The target is a peptidase from Bacteroidota, possibly a single domain of it.

Target sequence: MGTSLWKVTALRDNSKLKKGMSAEIFQANSVNKPSQRVICENLNSKYGTSISEGSCGLTNFDIIKLS

Starting nanobody (VHH), numbered sequentially along the chain: EVQLQASGGGLVQAGGSLRLSCAASGRTSSIAVTAWFRQAPGKEREFVTAIIFEHNHPSYTDSVKGRFTISRDNAKNTVYLEMNSLKPEDTAVYYCATRVNLKKNNIYGDRAYDYWGQGTQVTVSS

All structures and binding effects described here were predicted from computer models, not measured.

## Candidate 1: G109A

With G109A, the binder was predicted to bind the target better than the starting design, the first parent. This CDR3 position only grazed the target's helix residue S45, before and after, so contacts did not explain the gain. Alanine may have steadied the loop, since it allows fewer backbone conformations than glycine. The candidate became the parent.

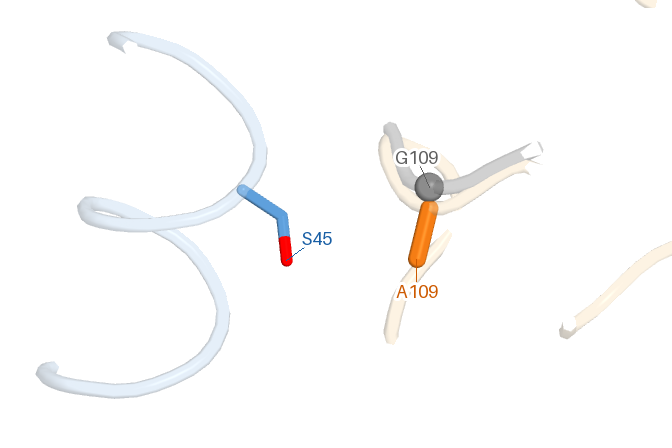
G109A beside the target's S45, with the old side chain gray, the new one orange and target residues blue. The close-ups each come from a single predicted structure, whose polar contacts are dashed; the text counts only contacts that most of the models share.

## Candidate 2: N106T

The binder with N106T was expected to bind less avidly than the parent. In CDR3, N106 had rested against the target's N42 and hydrogen-bonded to S45 and the backbone of E41, all in the helix. Threonine bonded only to N42, probably lacking the reach of asparagine's amide. A new backbone bond between binder N105 and target F26 did not compensate, and the change was dropped.

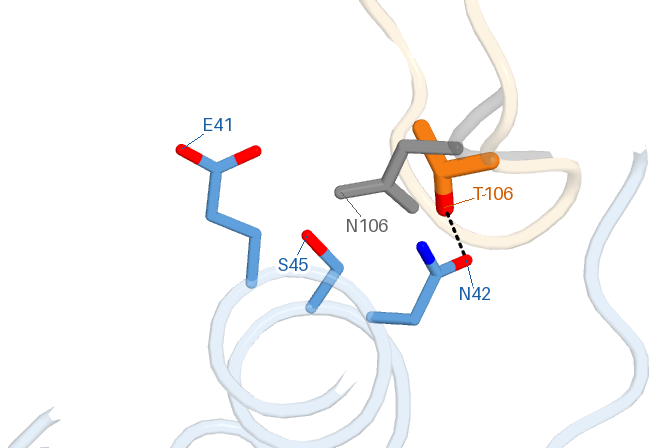
N106T with the target's E41, N42 and S45.

## Candidate 3: N106I

N106I registered as a predicted regression from the parent. Isoleucine lay against the target's E41 and N42, but its hydrocarbon side chain could not hydrogen-bond. Binder A109 gained a backbone bond to target S45, while binder Y108 lost contact with N42. This polar stretch of helix apparently rewarded hydrogen bonding over nonpolar bulk, and N106 stayed.

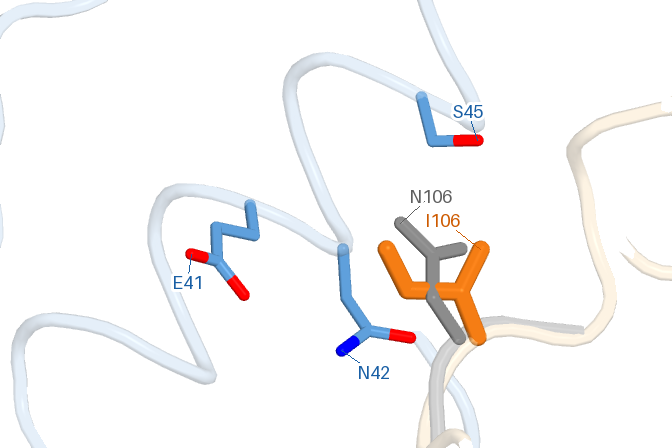
N106I with the target's E41, N42 and S45.

## Candidate 4: Y108L

On making Y108L, predicted binding went down sharply. The CDR3 tyrosine had bridged a target strand and the helix, contacting A23, N42, S45 and K46 and hydrogen-bonding to the backbone and side chain of E24. Leucine reached only S45 and K46, and the binder's framework residue D62 also lost hold of target Y47. A long, flat ring seemed necessary to span this site, so Y108 was retained.

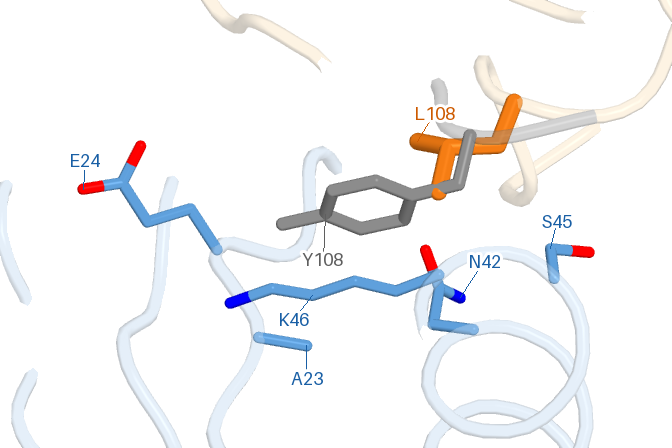
Y108L with the target's A23, E24, N42, S45 and K46.

## Candidate 5: I52G/L102V/Y108V

The I52G/L102V/Y108V variant's predicted affinity decreased greatly. The complex could not be modelled reliably, so the new contacts were unknown. Every change shrank a contacting side chain: I52 in CDR2 had touched target L5, L102 in CDR3 had touched T3, and Y108 had bridged strand and helix. Losing the tyrosine was a plausible cause, given candidate 4, but was not isolated here. The parent stood.

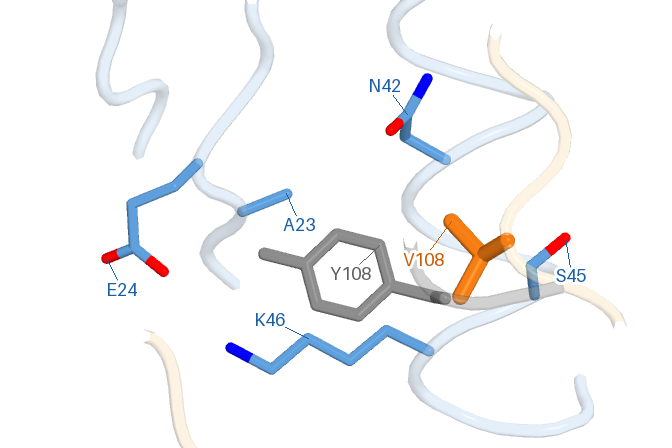
Y108V laid onto the parent's pose, with the target's A23, E24, N42, S45 and K46.

## Candidate 6: I107L

In a word, the prediction for I107L was neutral. Isoleucine at this CDR3 position had leaned on the target's F26, whereas leucine only brushed E24, F26 and N42. Loosening that contact cost little, suggesting that it contributed little. The change was not kept.

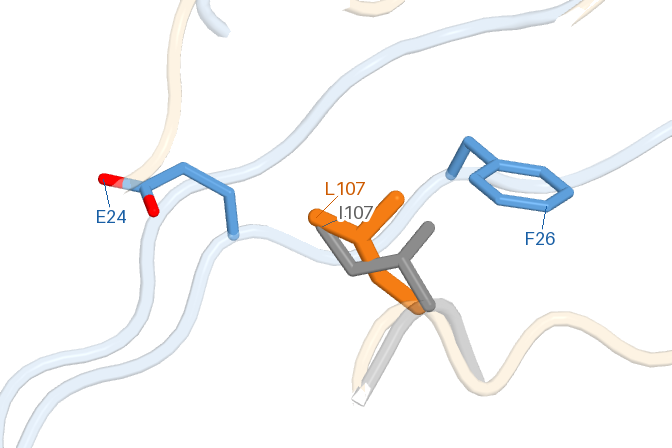
I107L with the target's E24 and F26.

## Candidate 7: E54Y/R99K/Y108F

With E54Y/R99K/Y108F, the binder was predicted to bind about as well as the parent. In CDR2, Y54 traded glutamate's hydrogen bonds to target G2 and T3 for contact with G2. In CDR3, K99 touched target F26 as arginine had, and F108 preserved the ring's contacts without the hydrogen bonds to E24. This suggested that the ring mattered more than its hydroxyl, although the other changes could have masked a cost. None was carried forward.

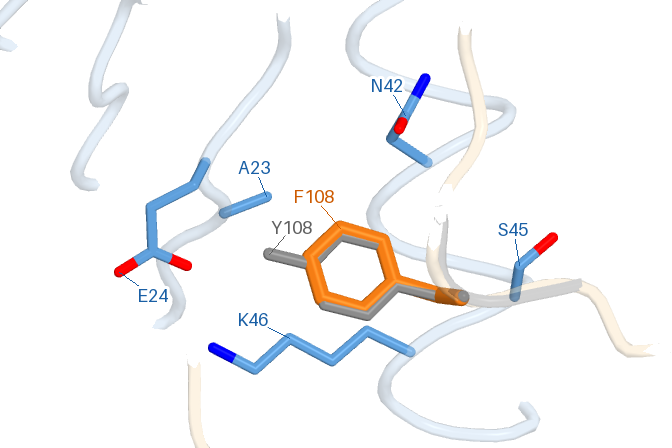
Y108F with the target's A23, E24, N42, S45 and K46.

## Candidate 8: R111S

The binder with R111S was expected to bind about as avidly as the parent. The CDR3 arginine had only skimmed target S45, and serine made no lasting contact. Neither length nor positive charge appeared important at this peripheral position. The parent was unchanged.

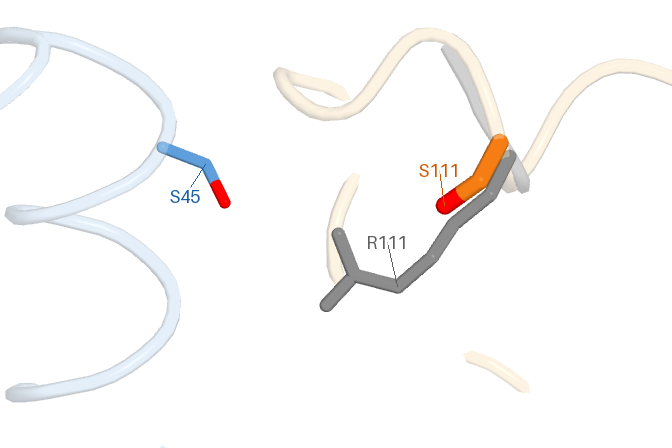
R111S near the target's S45.

## Candidate 9: S59A

S59A registered as essentially no change in predicted binding. The CDR2 serine had hydrogen-bonded to target E24, and alanine simply sat against that residue. The bond may have been worth little because water can satisfy such polar groups too. S59 remained.

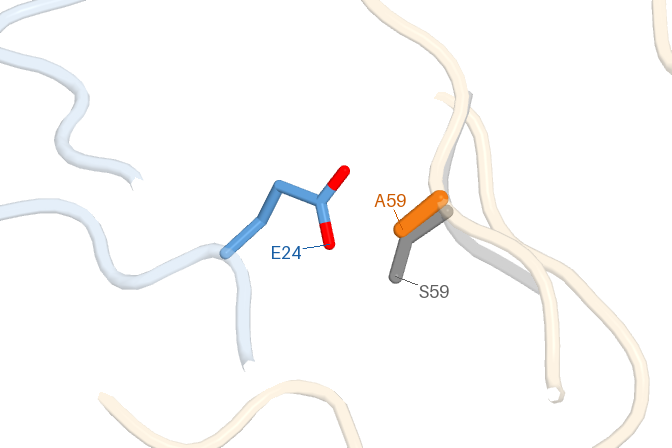
S59A beside the target's E24.

## Candidate 10: H55F/N106T/A112L

On making H55F/N106T/A112L, predicted binding went down. In CDR2, H55 had hydrogen-bonded to the target's strand residues T3 and S67. Phenylalanine touched both, along with L5 and F26, but bonded to neither. T106 again lost asparagine's bonds to the helix, and CDR3 position 112 made no stable contact in either form. Because N106T was unfavorable alone, the decline could not be assigned to H55F. The set was discarded.

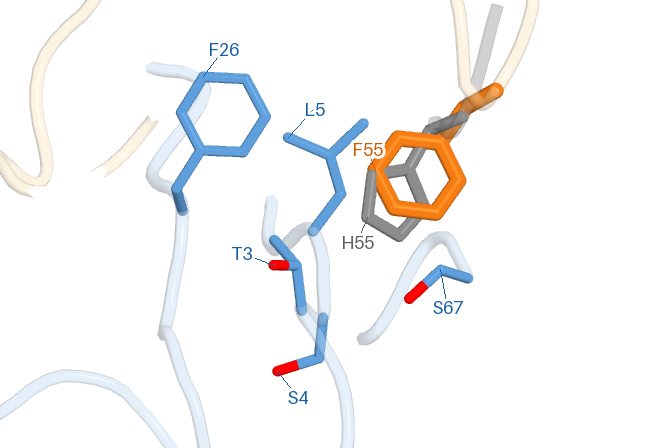
H55F with the target's T3, S4, L5, F26 and S67.

## Candidate 11: H55R/L102F/N105H

The H55R/L102F/N105H variant's predicted affinity increased. R55 kept the hydrogen bonds to target T3 and S67, added bonds to their backbones and reached F26, as suits a long side chain rich in donors. F102 left target T3 and lightly touched A28. H105 bonded to the backbone of target F26 and lay against Q27, replacing asparagine's contacts with I25 and V38 and its bond to Q27.

Elsewhere, binder H57 gained a bond to target E24, while Y108 lost its bond to that side chain and I107 left F26. No single change could be credited, and all three entered the new parent.

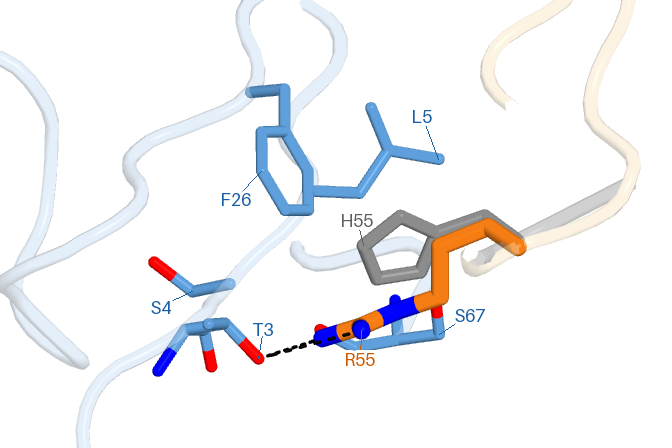
H55R with the target's T3, S4, L5, F26 and S67.

## Candidate 12: I52Y/N106D/Y108N

Summed up briefly, the prediction for I52Y/N106D/Y108N was far worse. No dependable binding arrangement emerged, leaving only chemical inference. Y52 added bulk where isoleucine now met target F26, D106 put a negative charge near target E41, and N108 removed the bridging ring. Any of these could have contributed, and the parent was retained.

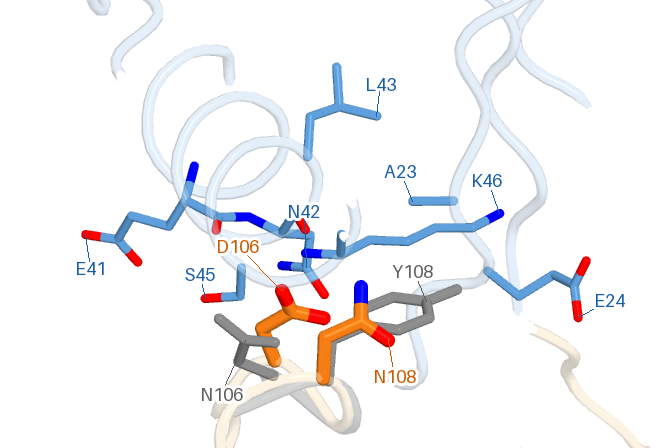
Y108N and N106D laid onto the parent's pose, with the target's A23, E24, E41, N42, L43, S45 and K46.

## Candidate 13: V33I/R99M/K104G

With V33I/R99M/K104G, the binder was predicted to bind better. Position 33 in CDR1 and position 99 in CDR3 had no persistent target contact before or after. K104 had none either, but G104 formed a backbone-to-backbone hydrogen bond with the target's loop residue A28. Neighboring H105 gained bonds to target E41 and N42.

Glycine's flexibility may have let CDR3 settle against the target, though indirect effects of the other changes could not be excluded. All three passed into the new parent.

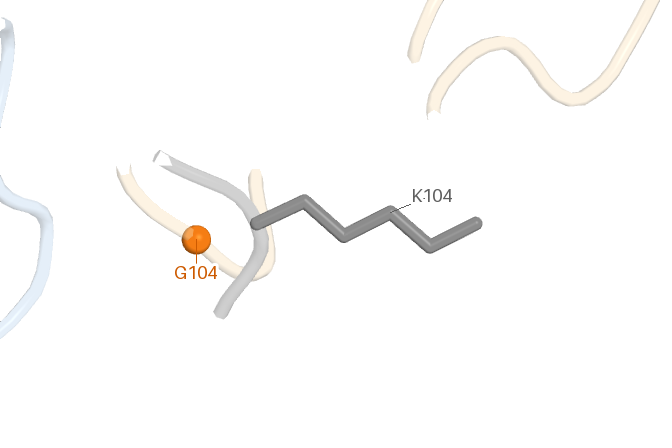
K104G in close-up, with no target residue near enough to be drawn.

## Candidate 14: G104P/H105Y/N106M

The binder with G104P/H105Y/N106M was expected to bind far less avidly than the parent. Proline, which lacks a backbone NH, touched target F26 and A28 but lost the bond to A28. Y105 kept contact with V38 and its backbone bond to N42, but not histidine's side-chain bonds to E41 and N42. M106 merely grazed N42. The combined loss of hydrogen bonds along CDR3 probably explained the drop, and the changes were rejected.

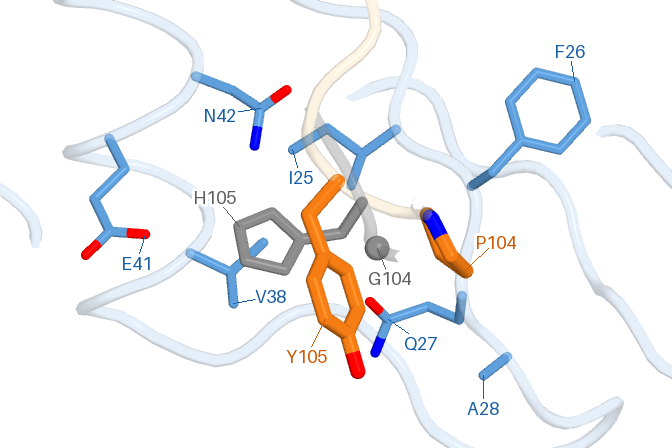
H105Y and G104P with the target's I25, F26, Q27, A28, V38, E41 and N42.

## Candidate 15: F102Y/N106S/Y108N

F102Y/N106S/Y108N registered as a large predicted regression. The model could not place this binder with confidence. In the parent, F102 lay along target F26, Q27 and A28, and tyrosine added only a hydroxyl. Shortening N106 and removing the Y108 ring seemed likelier causes, since both positions had been sensitive to single changes. The parent stood.

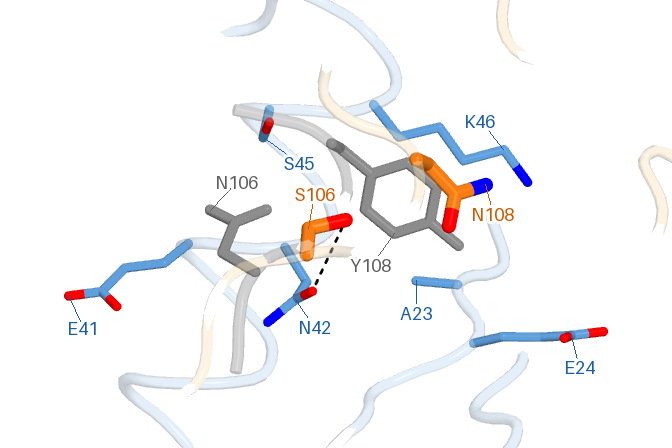
Y108N and N106S with the target's A23, E24, E41, N42, S45 and K46.

## Candidate 16: R55F/F102L/G104Y

On making R55F/F102L/G104Y, predicted binding went down. F55 touched target T3, L5 and S67 without arginine's hydrogen bonds. L102 kept F26 but lost Q27 and A28, and Y104 gave up the backbone bond to A28. Around target F26, binder I33 and I107 gained contact while I52 and E54 lost it. Nonpolar contact again seemed a poor substitute for hydrogen bonds, though no change was isolated. None was kept.

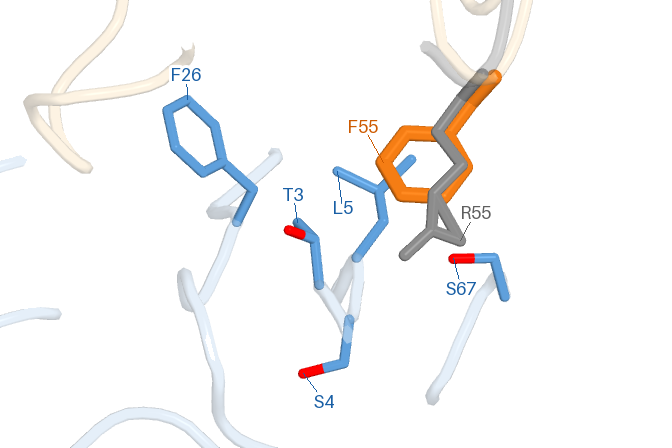
R55F with the target's T3, S4, L5, F26 and S67.

## Candidate 17: G104I/H105F/Y108H

The G104I/H105F/Y108H variant's predicted affinity decreased greatly. I104 lost the bond to target A28, and F105 touched Q27 and V38 but lacked histidine's side-chain bonds to the helix. H108 preserved the ring contacts, bonding to N42 instead of the E24 backbone. Binder H57 also let go of target E24. The damage was probably shared among these losses, and the parent was retained.

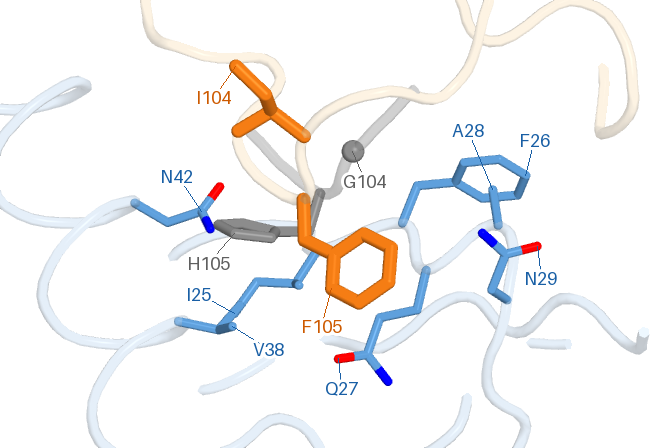
H105F and G104I with the target's I25, F26, Q27, A28, N29, V38 and N42.

## Candidate 18: I52L/Y108F/A109N

Put briefly, the prediction for I52L/Y108F/A109N was much worse. L52 still met target F26, N109 still skimmed S45, and F108 kept the ring contacts while losing the bond to the E24 backbone. Binder E54 and R55 slipped off target F26, and H57 lost its bond to E24. These modest shifts did not fully explain so large a drop, especially as Y108F had been tolerated within candidate 7. The changes were dropped.

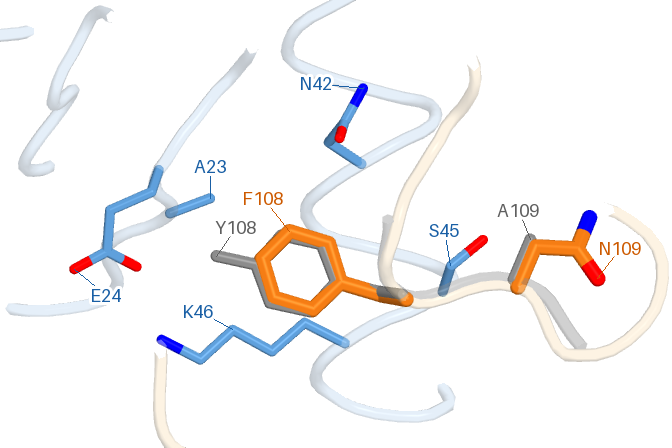
Y108F and A109N with the target's A23, E24, N42, S45 and K46.

## What the predictions favor

Candidate 13 was the best design overall, carrying V33I/H55R/R99M/L102F/K104G/N105H/G109A. It was predicted to bind far better than the starting nanobody, with a confidently modelled interface.

Final sequence: EVQLQASGGGLVQAGGSLRLSCAASGRTSSIAITAWFRQAPGKEREFVTAIIFERNHPSYTDSVKGRFTISRDNAKNTVYLEMNSLKPEDTAVYYCATMVNFKGHNIYADRAYDYWGQGTQVTVSS

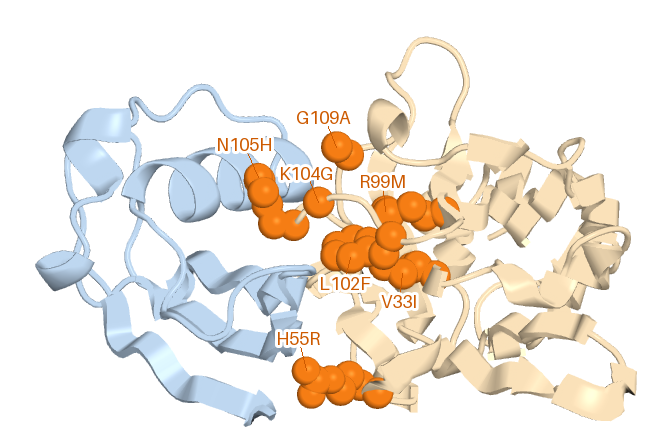
The final complex, with the target pale blue, the binder pale orange and side chains that differ from the start as orange spheres.

Against the target's helix, the predictions favored a large aromatic ring at binder position 108, preferably tyrosine, reaching across to the strand at A23 and E24. They also favored asparagine at 106, bonding to target E41 and S45. These preferences had direct support from single changes, as did alanine over glycine at 109.

Support for the rest came from combined changes. It pointed to glycine at 104 for a backbone approach to target A28, histidine at 105 for bonds to E41 and N42, and phenylalanine at 102 along F26 to A28. In CDR2, it pointed to arginine at 55, bonding to target T3 and S67. Binder I52 and E54 against target F26, H57 against L5 and E24, and the framework salt bridge from D62 to target K46 completed the main contacts, though their individual worth was untested.

Binder positions 59, 107 and 111 each tolerated the one change tried. The predictions argued against non-aromatic residues at 108, replacing N106, and combinations that put bulk at 104 or traded the hydrogen-bonding side chains at 55 and 105 for largely nonpolar rings.